# Reading a Nanobody Interface Against a Morganella Phage Protein, Change by Change

Target, a bacteriophage protein from Morganella: MKEKLPFIDAGLLRAALALIAAKDDPRPVTKAVHINGEFIESTNGHALVRMKHNANFHHDIVVQFNDPVPDDAEFAEIKVLDDGLCAAVYYREEKEAEFVPFDIAELTRDMETYPDFDIFLKGEFVKNALPPVSAKYLALPYLMFGAGVVDATCTEDGKAVLFNMGPLTNEIYGDPQLVAMAVMPEYFDVCRAACEEGMGDE

Starting nanobody, numbered sequentially along the chain shown: EVQLVESGGGLVQAGGSLRLSCVASGITDYDDPLAWYRQPPGNERDWVATISYFFKDYADSVKGRFTVSRDNAKNTLYLQMNSLEPEDTATYYCWDADDDIWGQGTLVTVSS

The predicted pose of the binder on its target:
Amino acid sequence: MKEKLPFIDAGLLRAALALIAAKDDPRPVTKAVHINGEFIESTNGHALVRMKHNANFHHDIVVQFNDPVPDDAEFAEIKVLDDGLCAAVYYREEKEAEFVPFDIAELTRDMETYPDFDIFLKGEFVKNALPPVSAKYLALPYLMFGAGVVDATCTEDGKAVLFNMGPLTNEIYGDPQLVAMAVMPEYFDVCRAACEEGMGDE
Amino acid sequence: EVQLVESGGGLVQAGGSLRLSCVASGITDYDDPLAWYRQPPGNERDWVATISYFFKDYADSVKGRFTVSRDNAKNTLYLQMNSLEPEDTATYYCWDADDDIWGQGTLVTVSS
């Protein structure tokens, strides 16, 4: 069993934030990150991610990060204060293996509950032909994790795809479970038929 | 292109119920995220409810009274509004987040 980290690996927070909808989206769920004693979750409504953090964190909070996680942050200490205020204290390496706090950001805690993703993540994913997927969702493993190679499984009805990253990415990002919606077949079938009838597709 | 058309608004007594519909045209992702918003007279649009493949969510002011649902065969989003209060009076809009497209709205008036 791996030793617990004292704080949350900041890379996990950057990955969760890379998925989240822009701040001008007024929907509260798609602006929030869910952090509990086991994992970090986020969703933009089209995809969701869950990552194990292996940190010494014993709260269950739903928070909005108002600013990006600093690029040079290696760890984030997520503080939950008695009055309900939440903050992130960011740490960077100053000398070899010596981490010091260098920045602090207030987190917004607008929500008390978060959707239960277990029904999607503990469902059955099978090795079938990949259904149609938007290219921007196919790009998520690269954008979130820097992953160059991914494999995929899907639900039996082909409505959702689970991306599987390689062992190094899984080690770094806490065995990420990244699920995205598929495109409806009717739309893609129309596009395919138009291309097959078009003059220039050969 | 996606087009959204709301219907089902009207005049209802406080404590009553009303069901709004939003018909979406165009081909989108499976269970494309859709939302209901409302604009009370003289006020800003406020978020009411969201439905997506992964979750439903509601504004605190409507939890337990309003239910969002979807019929994918009809490409229709519904808002079931129960125990209506005069404060629920507003023009109700549906919104497609992917395309940032709004419907024309449907007026709900709750009389005391």

Every structure here is modelled, and computed interface predictions, not measured affinities, decide which variants count as better or worse.

## The three binding loops

Variant 1 changes one binder residue in each loop: aspartate 31 to glutamine in CDR1, phenylalanine 55 to leucine in CDR2, and aspartate 98 to leucine in CDR3. The starting design is the reference, and its model gives no dependable placement on the target, so no contacts can be assigned to the old residues. After these changes, the binder is predicted to bind more loosely, and the reference stays. The new side chains have no dependable placement either, so the contacts offer no explanation.

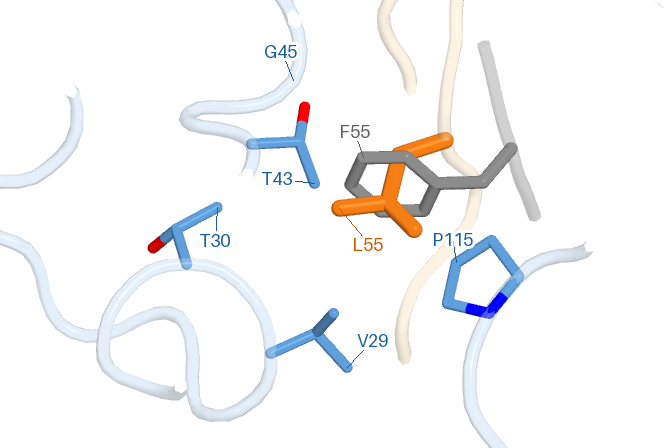
Phenylalanine 55 to leucine in close-up, with the old side chain gray, the new one orange and the target's Val29, Thr30, Thr43, Gly45 and Pro115 blue. Here and below, any dashes link polar atoms that lie close in one sampled model; only those that persist from model to model count as bonds in the text.

Variant 2 takes the same reference and changes aspartate 29 to tryptophan and alanine 35 to glutamine in CDR1, along with aspartate 57 to tryptophan in CDR2. What the three old residues touch is again unresolved. The trio is predicted to render the binder less sticky toward the target, and it is not carried forward. The new contacts are just as uncertain. All three replacements are larger than the residues they displace, and that added bulk may be hard to accommodate.

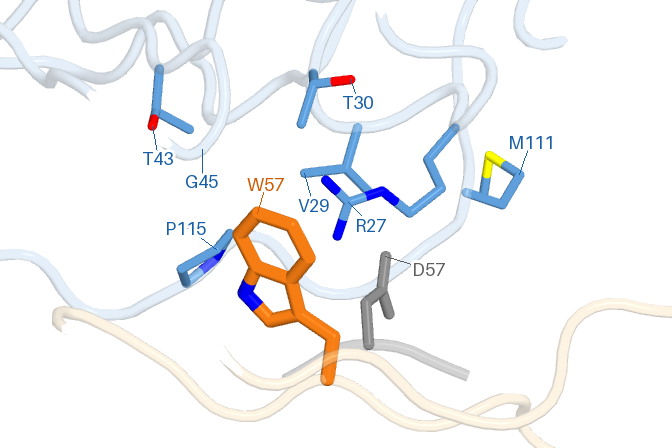
Aspartate 57 to tryptophan, shown with the target's Arg27, Val29, Thr30, Thr43, Gly45, Met111 and Pro115.

Variant 3 changes tyrosine 30 to tryptophan in CDR1 and phenylalanine 55 to leucine in CDR2. One change enlarges an aromatic side chain; the other swaps an aromatic for a smaller, still greasy one. Neither old residue has a contact that can be trusted. With both changes introduced, the predicted affinity of the binder for the target falls, so the starting design remains the reference. No reliable contact appears afterwards, and the cause stays open.

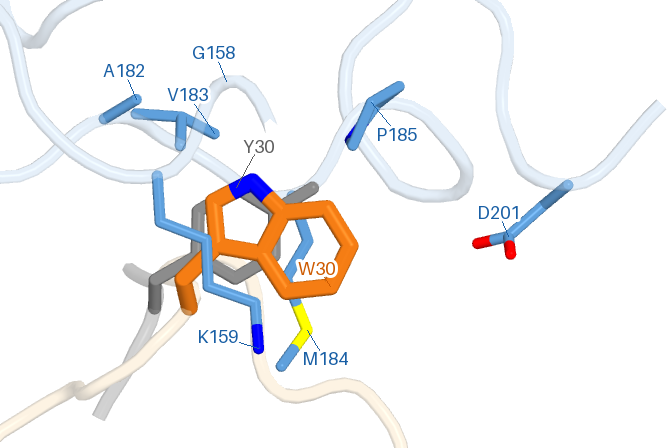
Tyrosine 30 to tryptophan, shown with the target's Gly158, Lys159, Ala182, Val183, Met184, Pro185 and Asp201.

## The middle of CDR1 and the tip of CDR2

Variant 4 changes proline 33 to alanine in CDR1, phenylalanine 54 to isoleucine in CDR2, and alanine 97 to methionine in CDR3. The reference still offers no settled view of what these residues meet. After the three changes, the binder is predicted to bind more loosely, and they are set aside. The new residues cannot be placed with confidence. One possibility is that alanine gives up the rigidity of proline's ring, leaving CDR1 less well held.

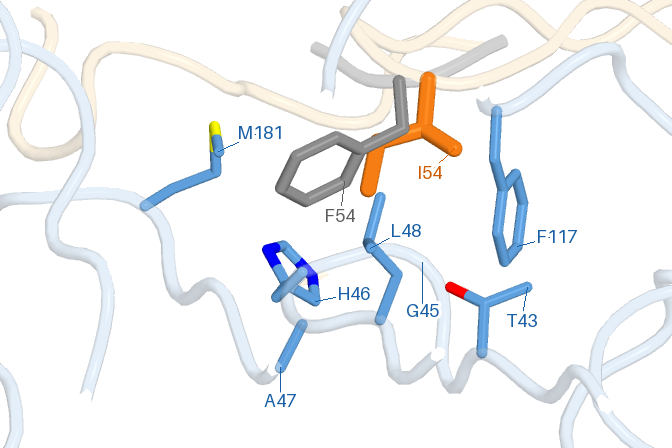
Phenylalanine 54 to isoleucine, shown with the target's Thr43, Gly45, His46, Ala47, Leu48, Phe117 and Met181.

Variant 5 changes alanine 35 to serine in CDR1, phenylalanine 55 to histidine in CDR2, and aspartate 98 to leucine in CDR3. The partners of the old residues are unknown. This combination is predicted to render the binder less sticky toward the target, and the reference does not move. The model gives no firm contacts for the replacements. Histidine is more polar than phenylalanine, which may suit position 55 less well, though the three effects cannot be separated.

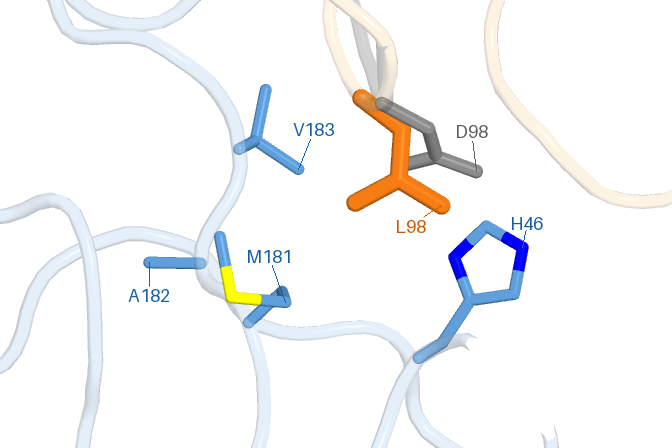
Aspartate 98 to leucine, with the earlier binder laid onto the variant's pose and the target's His46, Met181, Ala182 and Val183 drawn.

Variant 6 changes aspartate 31 to asparagine in CDR1, phenylalanine 54 to leucine in CDR2, and alanine 97 to methionine in CDR3. Asparagine is close to aspartate in size but carries no charge. The old contacts are unresolved here too. With the trio introduced, the predicted affinity of the binder for the target falls, and the starting design is kept. The new contacts are equally unclear, so nothing in them accounts for the result.

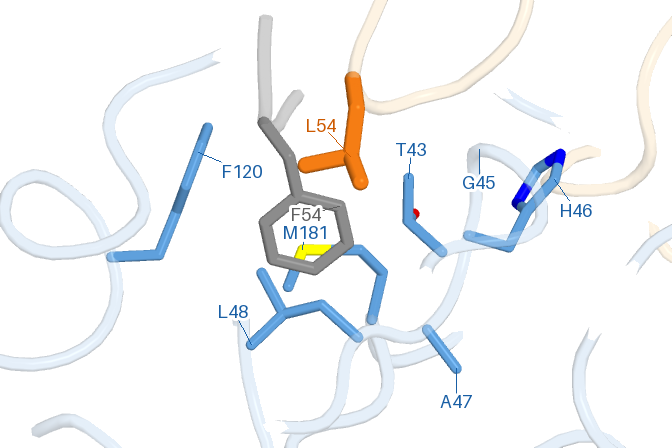
Phenylalanine 54 to leucine, shown with the target's Thr43, Gly45, His46, Ala47, Leu48, Phe120 and Met181.

Variant 7 changes threonine 28 to isoleucine and proline 33 to alanine in CDR1, and phenylalanine 54 to isoleucine in CDR2. None of the three original residues has a trustworthy contact in the reference. After these changes, the binder is again predicted to bind more loosely, and none is kept. Their new surroundings remain undefined. As in variant 4, losing the stiff proline is a plausible contributor, but not an isolated one.

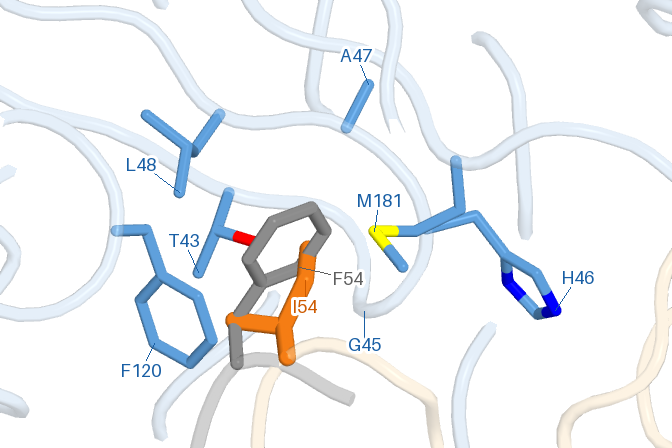
Phenylalanine 54 to isoleucine alongside the target's Thr43, Gly45, His46, Ala47, Leu48, Phe120 and Met181.

Variant 8 changes tyrosine 30 to tryptophan in CDR1 and alanine 97 to methionine in CDR3, so both positions gain a bulkier, greasy side chain. The reference cannot say what either position touched. The pair is predicted to leave the binder less sticky toward the target, and the starting design stays in place. No dependable contact emerges to explain why.

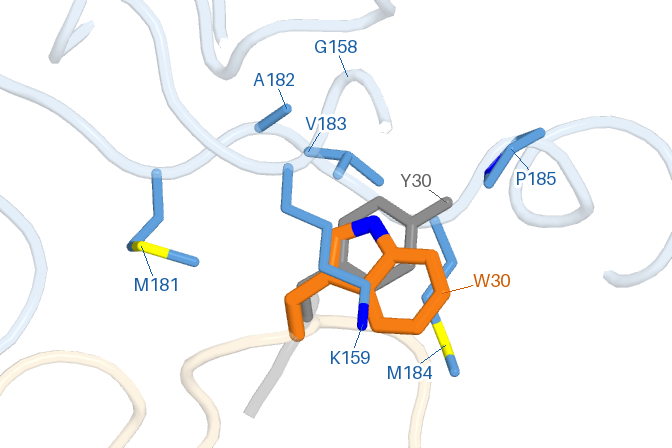
Tyrosine 30 to tryptophan, shown with the target's Gly158, Lys159, Met181, Ala182, Val183, Met184 and Pro185.

## Positions 30, 31, 57 and 97

Variant 9 changes aspartate 31 to asparagine in CDR1, aspartate 57 to serine in CDR2, and alanine 97 to methionine in CDR3. The old residues have no assignable contacts. With the three changes introduced, the predicted affinity of the binder for the target rises, and this variant becomes the reference.

The model now settles on a pose. The side chain of Asn31 hydrogen-bonds to the backbone of the target's Ala182 and rests against Met181, Ser57 meets Arg27, and Met97 sits against Asp25. Asparagine may help by hydrogen bonding without bringing a full charge beside greasy Met181. Variant 6 held two of these changes and fared worse, but it also altered position 54, so no single change earns the credit.

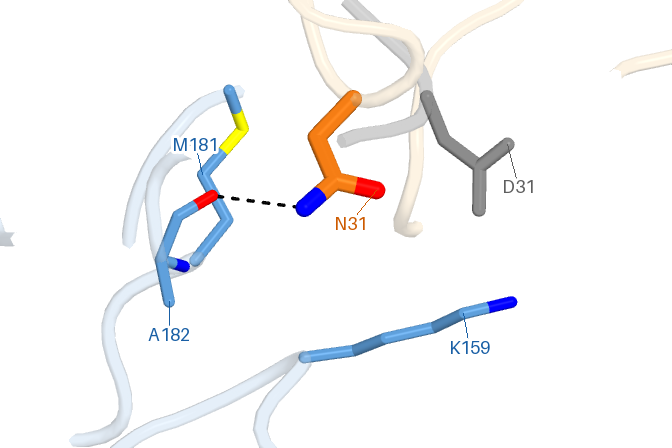
Aspartate 31 to asparagine, shown with the target's Lys159, Met181 and Ala182.

Variant 10 builds on that reference, changing threonine 28 to isoleucine and tyrosine 30 to tryptophan in CDR1, and phenylalanine 54 to leucine in CDR2. Thr28 only grazes the target's Met184, and Tyr30 sits against the same residue. Phe54 lies among His46, Ala47, Leu48, Phe120 and Val179. After these changes, the binder is predicted to bind tighter, and the variant becomes the new reference.

Trp30 now covers Lys159, Val183, Met184 and Pro185, while Ile28 still only grazes Met184. Leu54 touches Gly45, His46, Leu48, Phe120 and Met181. Nearby, the binder's Ile27, Asp29 and Pro33 gain contacts with Glu186, Tyr187 and Arg27 respectively, while Tyr53 loses Ala160. Tryptophan's larger aromatic surface probably contributes, though the three changes arrive together.

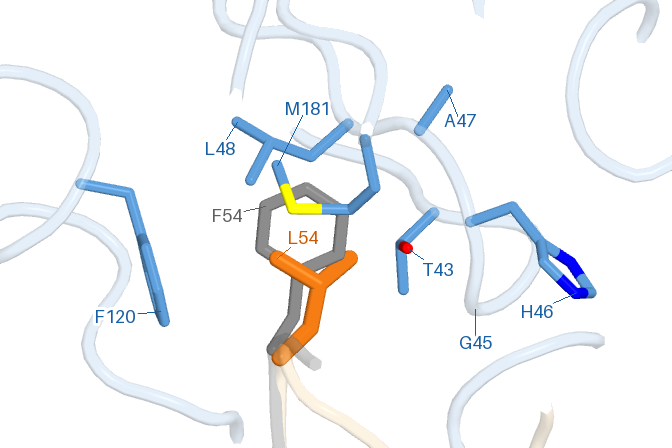
Phenylalanine 54 to leucine in the pose of this variant, with the target's Thr43, Gly45, His46, Ala47, Leu48, Phe120 and Met181.

Variant 11 changes tryptophan 30 back to tyrosine in CDR1, tyrosine 53 to phenylalanine in CDR2, and methionine 97 to isoleucine in CDR3. In the reference, Trp30 covers Lys159, Val183, Met184 and Pro185 of the target, Tyr53 touches Phe120, Lys159 and Met181, and Met97 meets Asp25 and Pro26. This trio is predicted to render the binder far less sticky toward the target, and the reference stays. The dependable pose disappears altogether. The smaller aromatic at position 30 may cover too little, but the other two changes could share the blame.

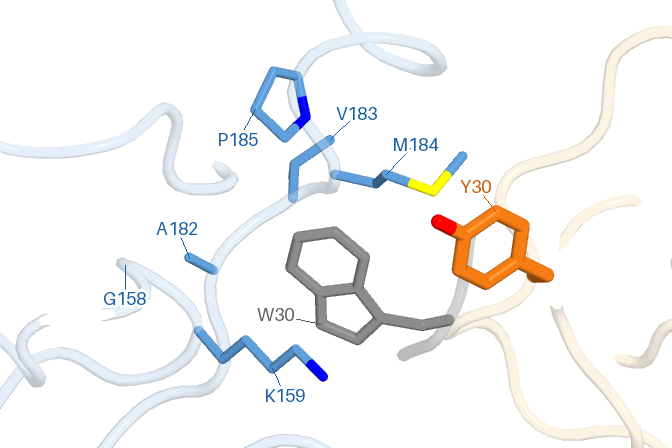
Tryptophan 30 to tyrosine, with the variant laid onto the earlier design's pose and the target's Gly158, Lys159, Ala182, Val183, Met184 and Pro185 drawn.

## The surface around target Arg27 and His46

Variant 12 changes proline 33 to glutamine in CDR1 and aspartate 98 to threonine in CDR3. Pro33 sits against the target's Arg27 and His46, and Asp98 hydrogen-bonds to His46. With both changes introduced, the predicted affinity of the binder for the target falls, and neither is adopted. Gln33 gains a hydrogen bond to Arg27 and also touches Gly45 and His46, but Thr98 finds no lasting partner. Contacts from Ile27 and Asp29 to the target's Glu186 and Tyr187 disappear as well. Losing the acidic partner of His46 may cost more than the new polar contact returns.

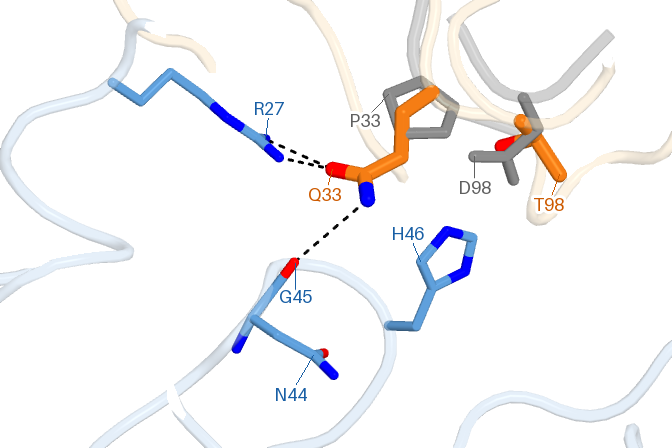
Proline 33 to glutamine and aspartate 98 to threonine, shown with the target's Arg27, Asn44, Gly45 and His46.

Variant 13 changes phenylalanine 55 to valine in CDR2 and aspartate 99 to methionine in CDR3. Phe55 spreads over the target's Arg27, Val29, Thr43, Gly45 and Pro115, while Asp99 hydrogen-bonds to Tyr187. After this pair of changes, the binder is predicted to bind far more loosely, so the reference holds. No dependable contacts survive at either position. Valine is much smaller than phenylalanine and may fill this patch poorly; methionine also lacks the acid that bonded to Tyr187.

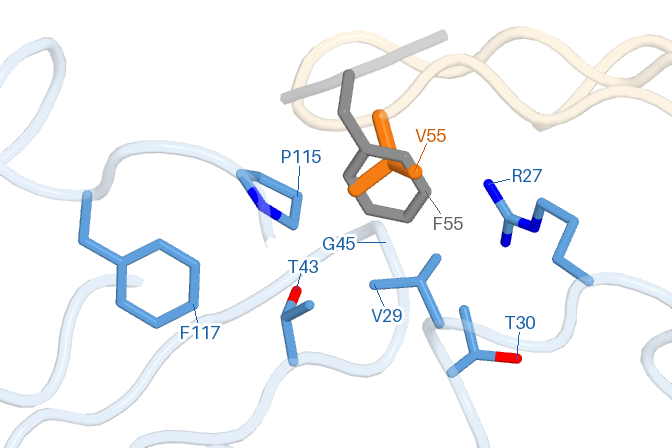
Phenylalanine 55 to valine, shown with the target's Arg27, Val29, Thr30, Thr43, Gly45, Pro115 and Phe117.

Variant 14 stays within CDR2, changing phenylalanine 55 to leucine and serine 57 to proline. Phe55 covers the same five target residues as before, and Ser57 rests against Arg27. The pair is predicted to make the binder far less sticky toward the target, and it is dropped. The model loses its firm pose. Proline's rigidity may disturb the shape of CDR2, although this variant alone cannot separate that from the effect of leucine.

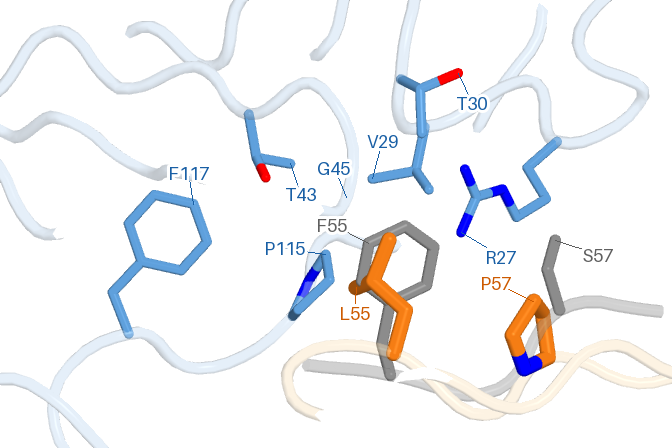
Phenylalanine 55 to leucine and serine 57 to proline, with the target's Arg27, Val29, Thr30, Thr43, Gly45, Pro115 and Phe117.

Variant 15 also works in CDR2, changing phenylalanine 55 to leucine and lysine 56 to threonine. Phe55 still covers the target's Arg27, Val29, Thr43, Gly45 and Pro115, whereas Lys56 has no lasting target contact. With these changes introduced, the predicted affinity of the binder for the target rises, and the variant becomes the reference.

Leu55 keeps its contacts with Arg27, Val29 and Pro115, and its backbone now hydrogen-bonds to Arg27. Thr56 still touches nothing lasting. Elsewhere, the side chain of Asn31 hydrogen-bonds to the backbone of the target's Gly45, and Leu54 reaches Ala47. Leucine may retain enough greasy surface while allowing a closer fit, but the part played by threonine is unknown.

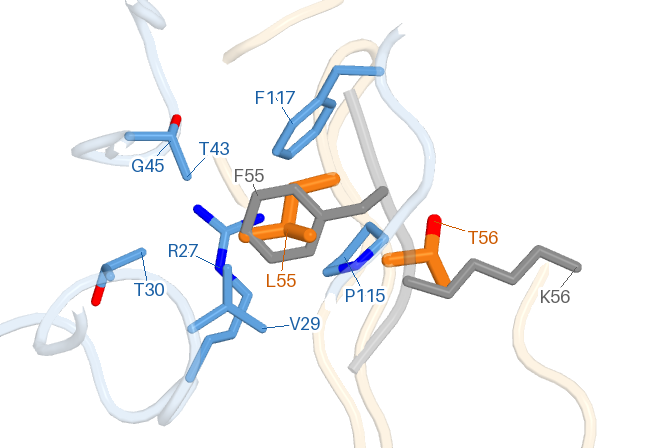
Phenylalanine 55 to leucine and lysine 56 to threonine near the target's Arg27, Val29, Thr30, Thr43, Gly45, Pro115 and Phe117.

## The surface around target Lys159 and Met181

Variant 16 changes tryptophan 30 to phenylalanine and asparagine 31 to glutamate in CDR1, and serine 57 to methionine in CDR2. Trp30 covers the target's Lys159, Val183, Met184 and Pro185, and its side chain hydrogen-bonds to the backbone of Ala182. Asn31 bonds to the backbone of Gly45 and touches Met181; Ser57 meets Arg27. After these changes, the binder is predicted to bind more loosely, and the reference remains.

Phe30 keeps no lasting contact. Glu31 forms a salt bridge with Lys159, and Met57 widens its reach to Arg27, Pro28 and Val29. These gains apparently do not repay the loss of tryptophan's broad surface and hydrogen bond.

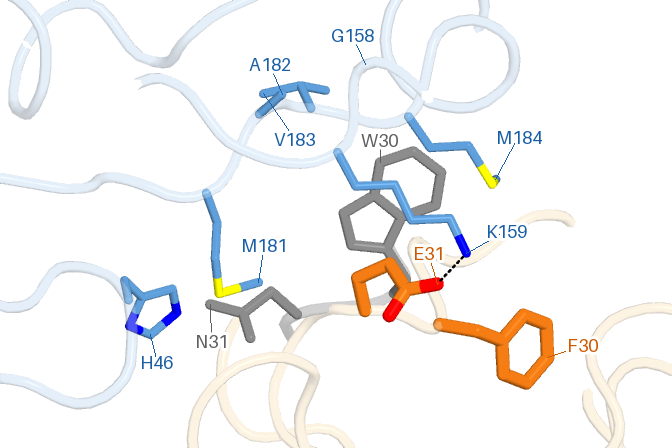
Tryptophan 30 to phenylalanine and asparagine 31 to glutamate, shown with the target's His46, Gly158, Lys159, Met181, Ala182, Val183 and Met184.

Variant 17 changes tyrosine 53 to glycine in CDR2 and aspartate 99 to leucine in CDR3. Tyr53 lies against the target's Phe120, Lys159 and Met181, while Asp99 now has only a faint contact with Tyr187. Together the changes are predicted to render the binder less sticky toward the target, and they are not kept. Gly53 offers just slight contact with Gly45, Phe120 and Met181, and Leu99 does no more than Asp99 did. Trp30 also loses its hydrogen bond to the target's Ala182. The missing aromatic side chain at position 53 is the likelier cause.

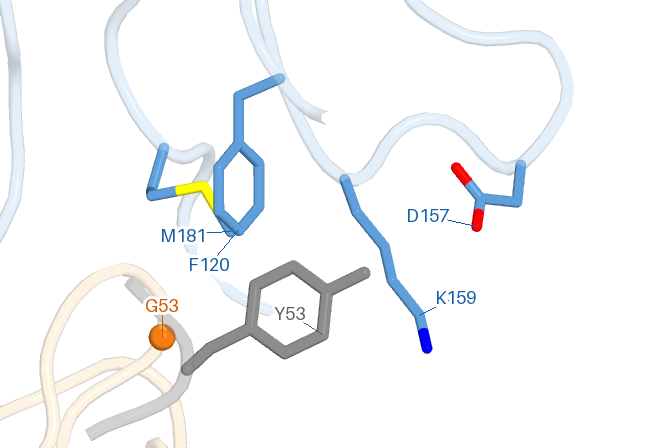
Tyrosine 53 to glycine, shown with the target's Phe120, Asp157, Lys159 and Met181.

Variant 18 changes threonine 50 and leucine 54 to glutamine in CDR2, and aspartate 99 to proline in CDR3. Thr50 touches the target's Arg27, and Asp99 makes only faint contact with Tyr187. Leu54 is surrounded by Gly45, His46, Ala47, Leu48, Phe117, Phe120 and Met181. With the trio introduced, the predicted affinity of the binder for the target falls steeply, and the reference stands. No dependable pose remains. Polar glutamine is probably a poor match for the greasy surroundings of position 54, though the other changes may add to the damage.

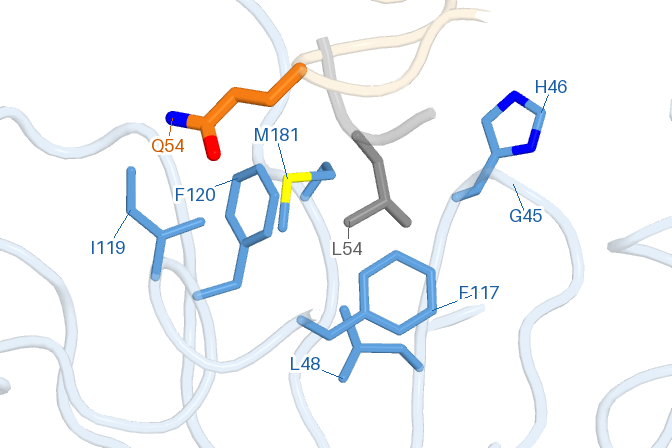
Leucine 54 to glutamine, with the variant laid onto the earlier design's pose and the target's Gly45, His46, Leu48, Phe117, Ile119, Phe120 and Met181 drawn.

## The complete interface

Variant 15 is the overall best. It is predicted to be far better than the starting design, with moderate confidence in its modelled interface.

Final nanobody: EVQLVESGGGLVQAGGSLRLSCVASGIIDWNDPLAWYRQPPGNERDWVATISYLLTSYADSVKGRFTVSRDNAKNTLYLQMNSLEPEDTATYYCWDMDDDIWGQGTLVTVSS

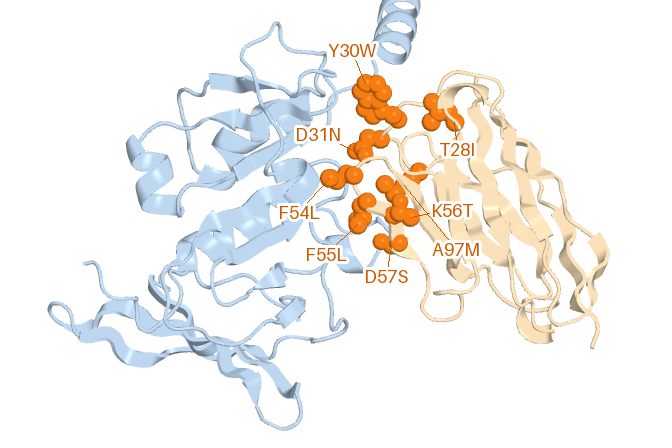
The whole modelled complex, with the target pale blue, the binder pale orange and the side chains that differ from the start shown as orange spheres.

## What this target wants from a binder

The predictions favor a binder that combines greasy side chains with a few well-placed polar ones. In CDR1, position 30 favors tryptophan, which spans the target's Lys159, Val183, Met184 and Pro185. Both smaller aromatics tried in its place, tyrosine and phenylalanine, belong to losing combinations. Position 31 favors asparagine. Glutamate gains a salt bridge there, yet its variant still fares worse. Proline 33 is best left alone, since every variant that replaces it loses, though always alongside other changes.

In CDR2, leucine at position 54 suits the pocket around the target's His46, Leu48, Phe120 and Met181, and leucine at 55 suits the patch formed by Arg27, Val29 and Pro115. Glutamine at 54, and histidine or valine at 55, appear only in losing variants. Tyrosine 53 adds useful aromatic surface, and small serine is favored at 57 over tryptophan, proline or methionine. In CDR3, aspartate 98 seems worth keeping for its hydrogen bond to the target's His46, and methionine 97 adds contact with Asp25.

Most of these lessons come from changes made together, so they are leanings, not proofs. Context matters too: tryptophan 30, asparagine 31, leucine 54, leucine 55 and methionine 97 all appear in losing variants before appearing in winning ones. A change that fails in one setting may therefore deserve another trial once its neighbors have changed.